The target is an acyl carrier protein from Azorhizobium, or possibly one domain of it: MPIREGILQATDRVAEQLIRDILATHGKLSVQPATLKATDDLYQVGLSSLATVNVMLEIENRAGVVIPDEALTRATFQTITSLTALLQHLGDQGGA

The starting binder is a nanobody of 116 residues: QVQLQESGGGLVQAGGSLRLSCVASGRSISGNLAVWFRQAPGKERKFVAAIYRSTTAYAESVKGRFTISRDNAKNTVHLQMNSLKPEDTAVYYCHSSTFSPREQYWGKGTQVTVSS

Backbone model:
Amino acid sequence: MPIREGILQATDRVAEQLIRDILATHGKLSVQPATLKATDDLYQVGLSSLATVNVMLEIENRAGVVIPDEALTRATFQTITSLTALLQHLGDQGGA
Amino acid sequence: QVQLQESGGGLVQAGGSLRLSCVASGRSISGNLAVWFRQAPGKERKFVAAIYRSTTAYAESVKGRFTISRDNAKNTVHLQMNSLKPEDTAVYYCHSSTFSPREQYWGKGTQVTVSS
Repeated sequence: MPIREGILQATDRVAEQLIRDILATHGKLSVQPATLKATDDLYQVGLSSLATVNVMLEIENRAGVVIPDEALTRATFQTITSLTALLQHLGDQGGA
Repeated sequence: QVQLQESGGGLVQAGGSLRLSCVASGRSISGNLAVWFRQAPGKERKFVAAIYRSTTAYAESVKGRFTISRDNAKNTVHLQMNSLKPEDTAVYYCHSSTFSPREQYWGKGTQVTVSS
């Protein structure tokens, strides 16, 4: 149990760090992403529709995933938590 | 099938440095998550550092002192350990997996002992 928990924790930490890095460079937020709680509403700190497209493209590029159209919802981009969960879900579906 | 072999452990005085290497054979791990764990005597294995592509993450206890890196041409992952403390004494294990950990591989570990 503890070793499996440690592997999942490592995956979570890397995915969250990747999301924070992308938001810092492409999110155009009014605050530094490093200061955000993972549950903070990104739209309330300046995530625009245009920035969301750029964030989506960079996620696909850096993580080597393809985000399906049905996942491109407002809720998906609302928080660091929801974006991190998206990456973990896409990794579970296998890569292309 | 992937096999992982750690090297670079040993005995070092507090404040010293060591560089661990984890060489993968069989298949490339360049697209995999690579993780260093450590296990002190009588304790559970704990996360130390991870790298996925160019993204890294660290345990708070090692941040600023340890650096994880990878050399994809040599199919190798490194852990540079600086400013070592006695509490860093442990067996260090290399782990590699797909990002969703369906395939997982472990090395046999390398002992790091930091004396005061």

The site is mostly helical. Target residues Ile3, Ile7, Ala10, Val14 and Leu18 offer nonpolar surface, accompanied by Thr11, Arg13 and Gln17, with Arg62, Ala63, Gln88 and Asp92 nearby. Numbering is sequential along each chain and follows no antibody scheme. All structures and binding effects here are computed, not measured. Each trial alters the incumbent, the best design so far, and every replacement is in the binder.

Trial 1. Ala59, in CDR2, grazes target Arg13. What does A59P do?

Result: The variant is superior by the score and becomes the incumbent. Proline also only grazes Arg13. Binder Phe47 gains target Gln9, while binder Leu33 and Tyr52 lose Val14. These contacts do not explain the gain, though proline may stiffen the backbone usefully.

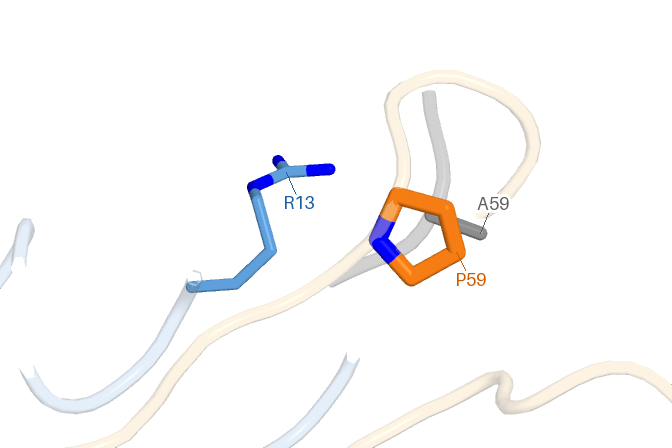
A59P beside target Arg13, with the old side chain gray, the new one orange and target residues blue. Each close-up shows one of several predicted models, with close polar atoms joined by dashes; a bond that most other predictions lack is treated as absent in the text.

Trial 2. Ile51, in CDR2, brushes target Val14. How does I51V compare?

Result: The score is essentially unchanged, and the incumbent stays. Valine makes no lasting target contact, so that light touch seems dispensable.

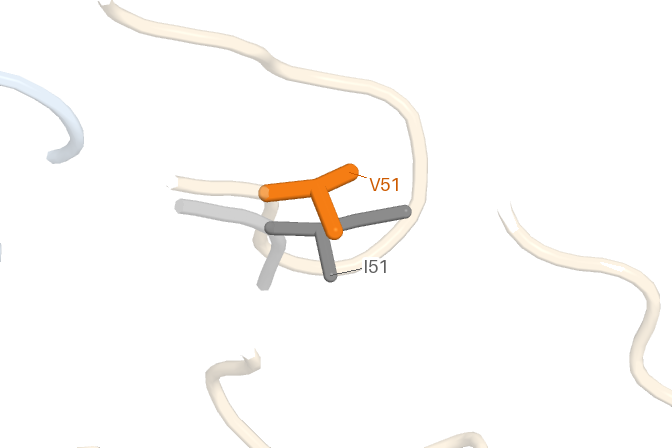
I51V, with no target residue close enough to draw.

Trial 3. Leu33, in CDR1, rests on target Thr11, while Ser54, in CDR2, has no stable contact. What follows from L33S with S54Y?

Result: The pair is computed to be highly unfavorable and is dropped. The complex cannot be placed reliably. Lost nonpolar packing at 33 or added bulk at 54 could be responsible.

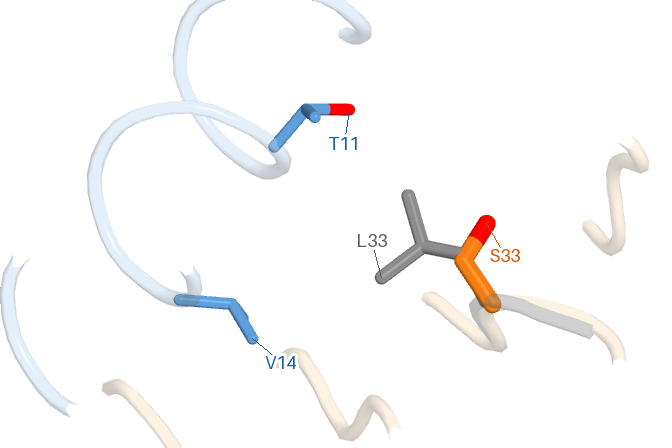
L33S laid onto the earlier design's pose, near target Thr11 and Val14.

Trial 4. Ala57, in CDR2, lies against target Arg13 and Val14. What is the effect of A57V?

Result: Predicted affinity is higher, and Val57 is carried forward. It keeps these contacts and reaches Gln17, probably filling spare room along the helix. Binder Leu33 and Tyr52 regain Val14, and Tyr52 adds Leu18 but loses its hydrogen bond to the Ala63 backbone.

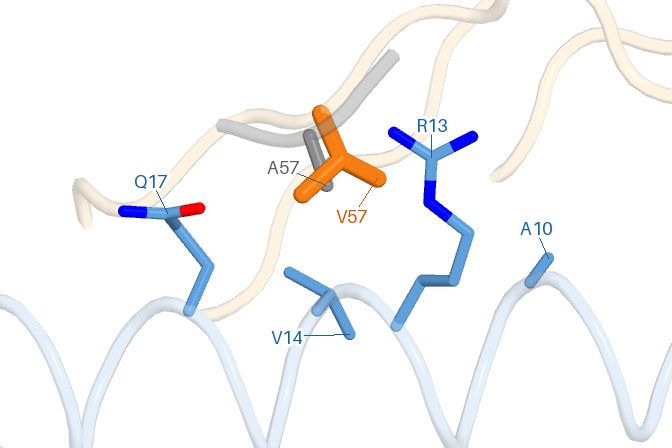
A57V among target Ala10, Arg13, Val14 and Gln17.

Trial 5. His95, in CDR3, sits against target Ile7. How does H95F fare?

Result: It is expected to hurt greatly and is rejected. Phenylalanine still meets Ile7, but the pose shifts. Binder Leu33 loses Thr11, Phe47 loses Arg13, and Arg53 loses a hydrogen bond to the Ala63 backbone. The larger rigid ring may not fit.

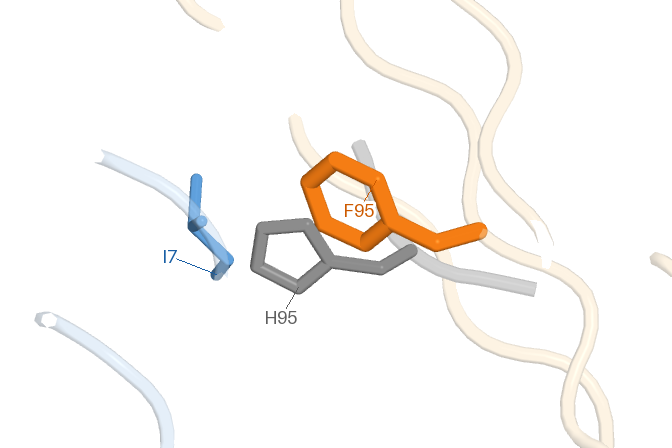
H95F next to target Ile7.

Trial 6. Tyr52, in CDR2, covers target Val14 and Leu18. What happens with Y52H?

Result: Predicted affinity is much lower, so tyrosine stays. Histidine only skims Val14 and Arg62, and the binder's contacts from Phe47 to Arg13, Arg53 to the Ala63 backbone and Phe99 to Gln88 are lost. A smaller, more polar ring probably covers this hydrophobic patch poorly.

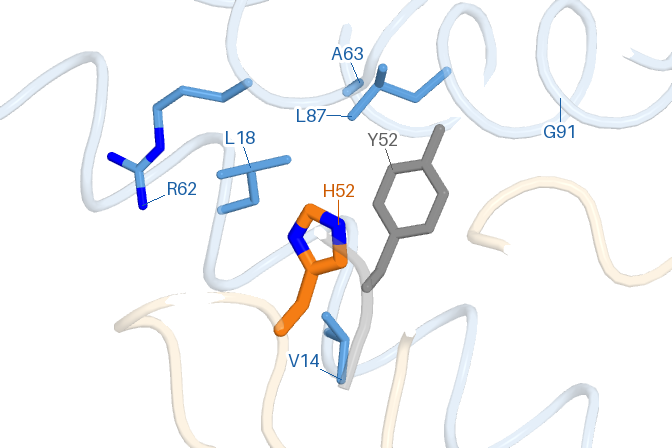
Y52H with target residues including Val14, Leu18 and Arg62.

Trial 7. Thr55, in CDR2, contacts target Val14, Gln17 and Leu18 and hydrogen-bonds to Arg62. His95 still meets Ile7. What do T55I and H95M do together?

Result: The variant is far inferior by the score and is discarded. No dependable binding arrangement emerges. Isoleucine lacks threonine's hydrogen-bonding hydroxyl, but methionine could equally be the cause.

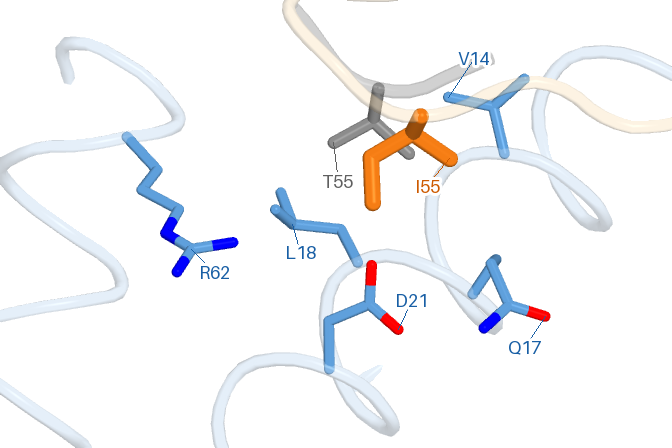
T55I near target Val14, Gln17, Leu18, Asp21 and Arg62.

Trial 8. Ser54 now grazes target Arg62. Phe99, in CDR3, touches Thr11, Ala15 and Gln88, and its backbone hydrogen-bonds to Asp92. How do S54D and F99L compare?

Result: The pair is computed to be about neutral and is not kept. Asp54 finds no steady partner. Leu99 lies against Leu87 and Gln88, while binder Pro101 picks up Thr11, so new packing may offset what is lost.

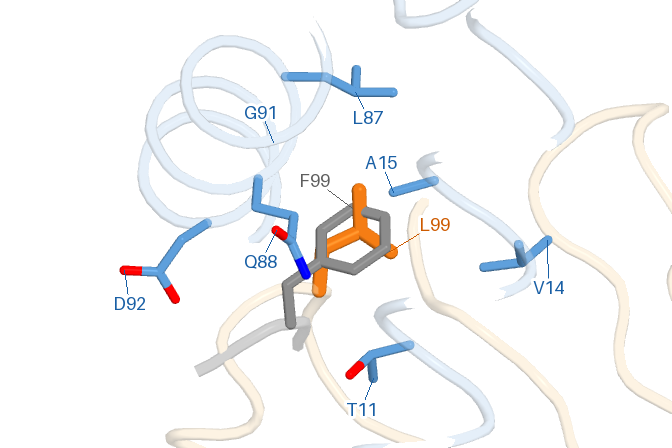
F99L with target residues including Thr11, Ala15, Leu87 and Gln88.

Trial 9. Leu33 now touches target Thr11 and Val14. What does L33I do?

Result: Predicted affinity is much higher, giving a new incumbent. Isoleucine touches the same residues, so the contacts alone do not explain this. Branching nearer the backbone may give a snugger fit or steady the binder's strand.

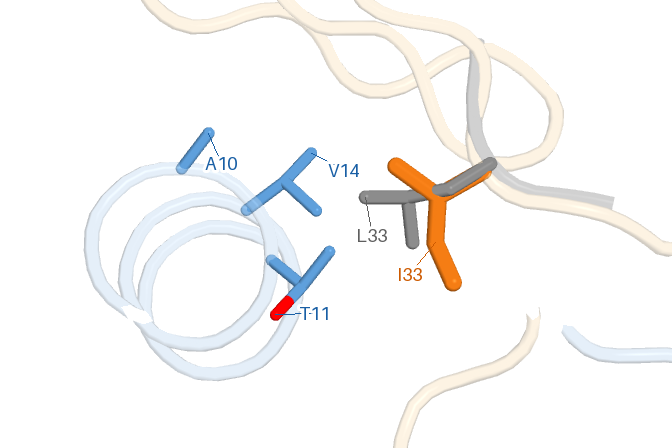
L33I facing target Ala10, Thr11 and Val14.

Trial 10. Val57 contacts target Arg13, Val14 and Gln17. What follows from V57L?

Result: It is computed to be strongly unfavorable, and valine remains. Leucine loses Gln17, binder Ile33 and Thr55 lose Val14, and Phe47 loses Gln9. New hydrogen bonds involving binder Arg53 and Phe99 do not compensate. The space seems to suit something larger than alanine but more compact than leucine.

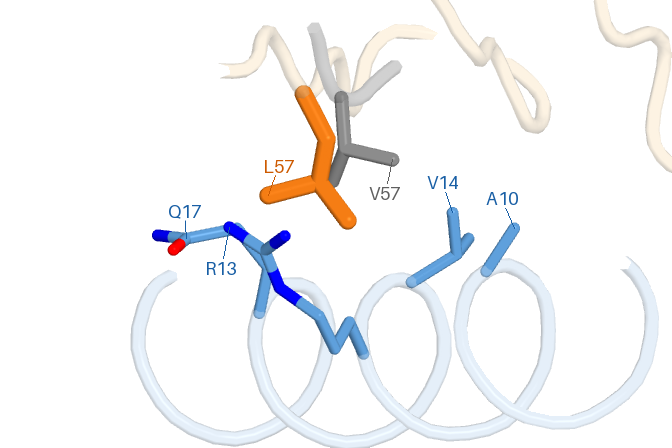
V57L among target Ala10, Arg13, Val14 and Gln17.

Trial 11. His95 meets target Ile7, and Thr98, also in CDR3, lightly touches Asp92. How does H95L with T98K fare?

Result: The pair is expected to help, and both replacements enter the incumbent. Leu95 keeps the Ile7 contact, binder Gln104 joins it, and Lys98 settles against Asp92. Leucine plausibly offers nonpolar surface without phenylalanine's bulk, and lysine complements the acidic residue, but this trial cannot divide the credit.

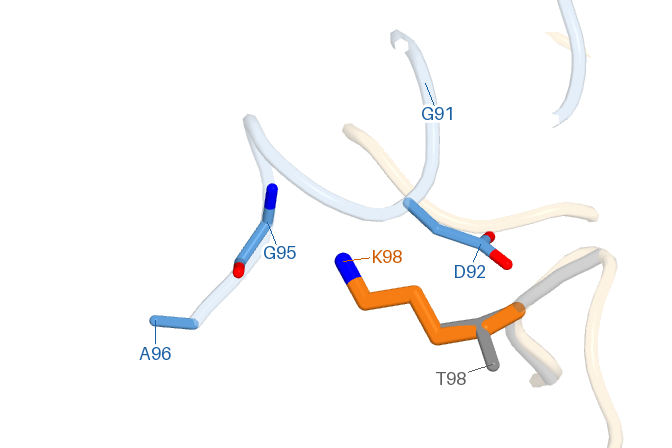
T98K near target Gly91, Asp92, Gly95 and Ala96.

Trial 12. Arg102, in CDR3, has no persistent target contact. What is the effect of R102K?

Result: Predicted affinity hardly moves, and arginine is retained. Lysine preserves the charge and likewise stays unengaged, which probably explains the tie.

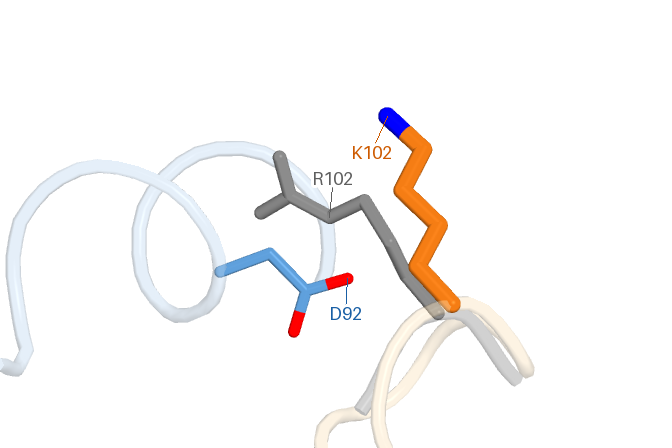
R102K with target Asp92.

Trial 13. Arg53, in CDR2, leans on target Ala63 and hydrogen-bonds to its backbone. What happens with R53K?

Result: It is expected to hurt and is set aside. Lysine still touches Ala63 but loses the hydrogen bond. Charge alone seems insufficient, and arginine's longer reach and multiple donors probably matter.

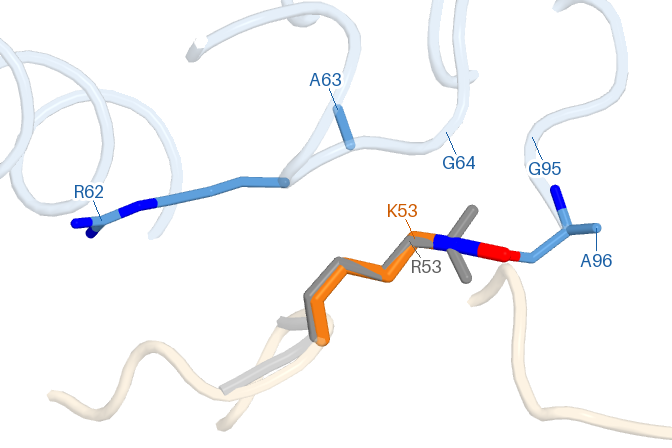
R53K with target residues including Arg62, Ala63 and Gly64.

Trial 14. Lys98 rests on target Asp92, and Arg102 remains free. How does K98T with R102K compare?

Result: The variant is level by the score, so the incumbent stands. Thr98 only brushes Thr11 and Asp92, and Lys102 has no steady contact. Since R102K alone is neutral, Lys98 appears to add little, which points to Leu95 as the likelier source of the gain in trial 11.

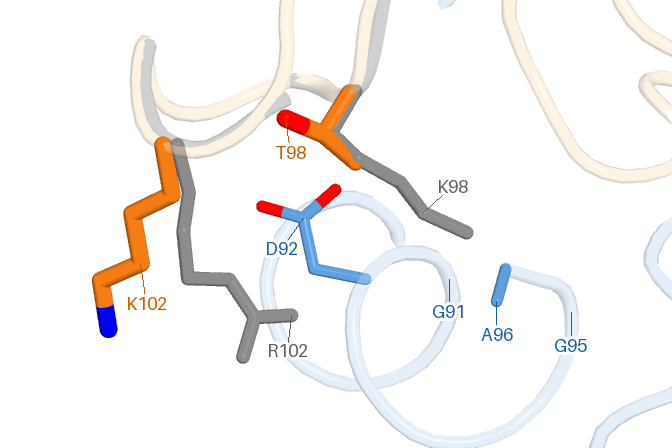
K98T and R102K, with target Gly91, Asp92, Gly95 and Ala96.

Trial 15. Arg27, in CDR1, has no regular target contact, and Ala50, in CDR2, just reaches Ala10 and Val14. What do R27Y and A50W do?

Result: Predicted affinity is far lower, and neither is adopted. The binder's placement becomes uncertain. Tryptophan crowding the helix is a plausible cause, though Tyr27 cannot be excluded.

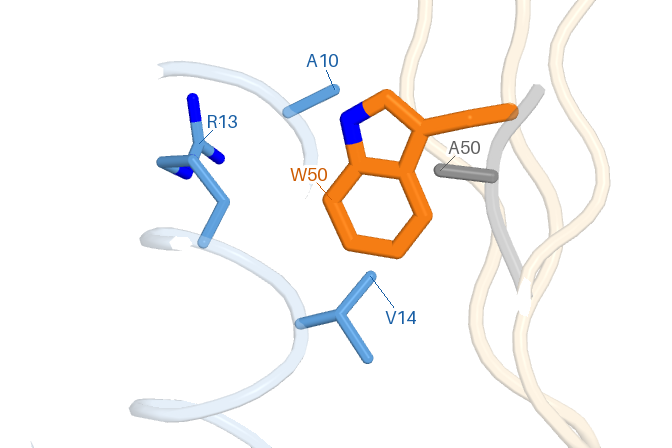
A50W facing target Ala10, Arg13 and Val14.

Trial 16. Tyr58, in CDR2, hydrogen-bonds through its backbone to target Arg13. How does Y58R fare?

Result: It is expected to make little difference and is not taken up. Arginine keeps the bond, presumably because the main chain supplies it.

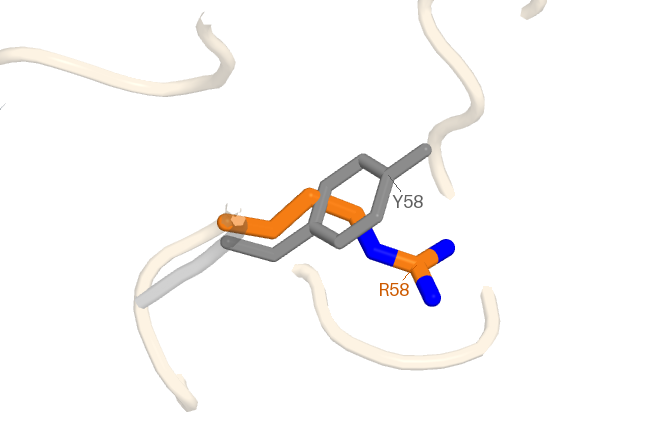
Y58R, with no target residue near enough to show.

Trial 17. Phe99 touches target Thr11, Ala15, Gln88 and Asp92, with a backbone hydrogen bond to the last. What follows from F99G?

Result: The variant is greatly inferior by the score, and phenylalanine stays. No trustworthy pose is found. Glycine probably removes a hydrophobic anchor between target helices and loosens CDR3.

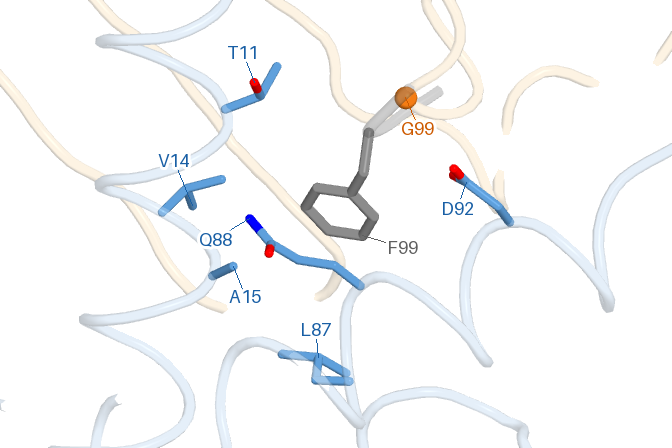
F99G laid onto the earlier design's pose, with target residues including Thr11, Ala15, Gln88 and Asp92.

Trial 18. Arg53 holds the target's Ala63 backbone, and Phe99 has the contacts just described. What happens with R53L and F99L?

Result: Together they are computed to be very unfavorable and are dropped. Leu53 touches Arg62 and loses Ala63. Leu99 meets Leu87 and Gln88 and keeps the backbone bond to Asp92, while binder Gln104 loses Ile7. Trials 8 and 13 make the loss of arginine the likelier cause, without isolating it.

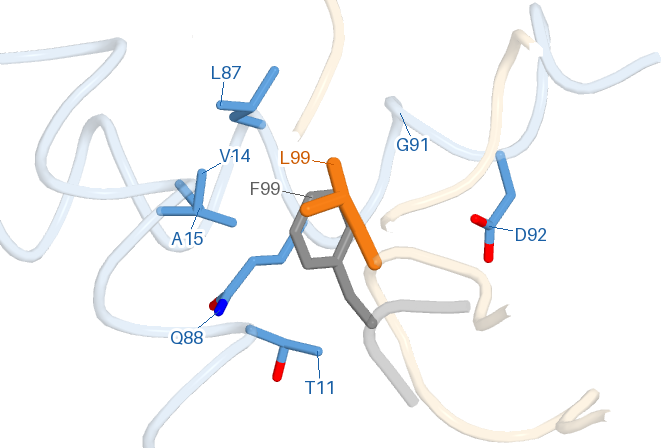
F99L with target residues including Ala15, Leu87, Gln88 and Asp92.

Trial 19. Lys98 contacts target Asp92, while Arg102 has no fixed partner. What is the effect of K98R with R102K?

Result: Predicted affinity is about the same, and the incumbent holds. Arg98 touches Asp92 and Gly95 and hydrogen-bonds to the Asp92 backbone, while Lys102 stays free. Extra contacts near the target's probably flexible tail may be worth little.

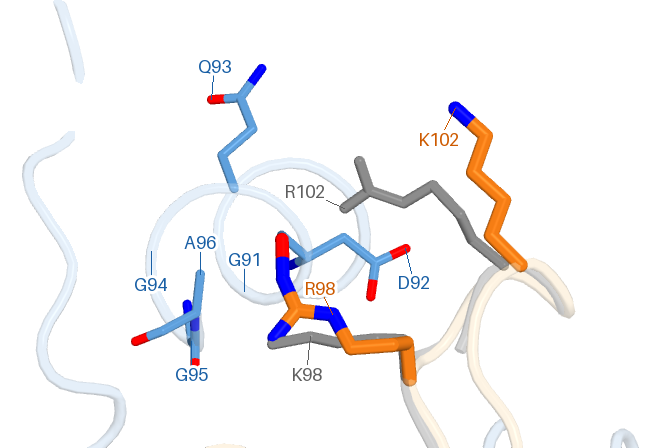
K98R and R102K, with the target stretch from Gly91 to Ala96.

The best design comes from trial 11 and carries L33I, A57V, A59P, H95L and T98K. It is far superior to the start by the score, and its interface is predicted with confidence: QVQLQESGGGLVQAGGSLRLSCVASGRSISGNIAVWFRQAPGKERKFVAAIYRSTTVYPESVKGRFTISRDNAKNTVHLQMNSLKPEDTAVYYCLSSKFSPREQYWGKGTQVTVSS

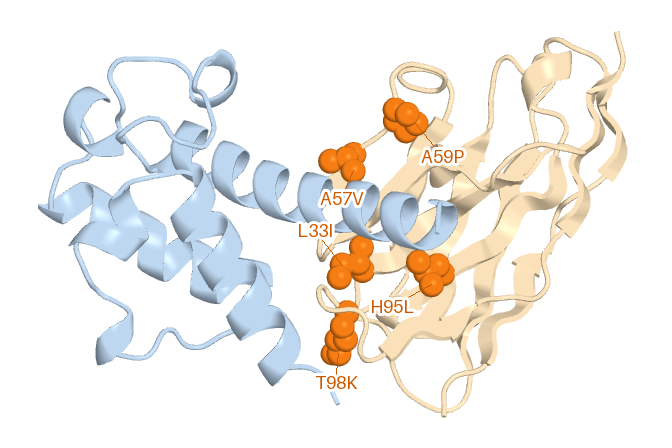
The whole final complex, with the target pale blue, the binder pale orange and side chains that differ from the start as orange spheres.

For this target, the predictions favor closely fitted nonpolar side chains along the helix from Ile3 to Leu18. On the binder, that means isoleucine at 33 against Thr11 and Val14, tyrosine at 52 over Val14 and Leu18, compact valine at 57 and probably leucine at 95 against Ile7. Position 99 appears to need a substantial hydrophobic side chain, and proline is favored at 59. Binder framework residues Phe37, Phe47 and Trp106 also cover this helix, although no trial tests them.

Among polar contacts, the predictions favor binder Arg53 bonding to the target's Ala63 backbone. Binder positions 51, 58, 98 and 102 tolerate the replacements tried. They argue against leucine at 57, phenylalanine at 95, histidine at 52, lysine at 53 and glycine at 99. Serine at 33, tryptophan at 50, isoleucine at 55 and methionine at 95 also warrant caution, though each is tested only in a pair.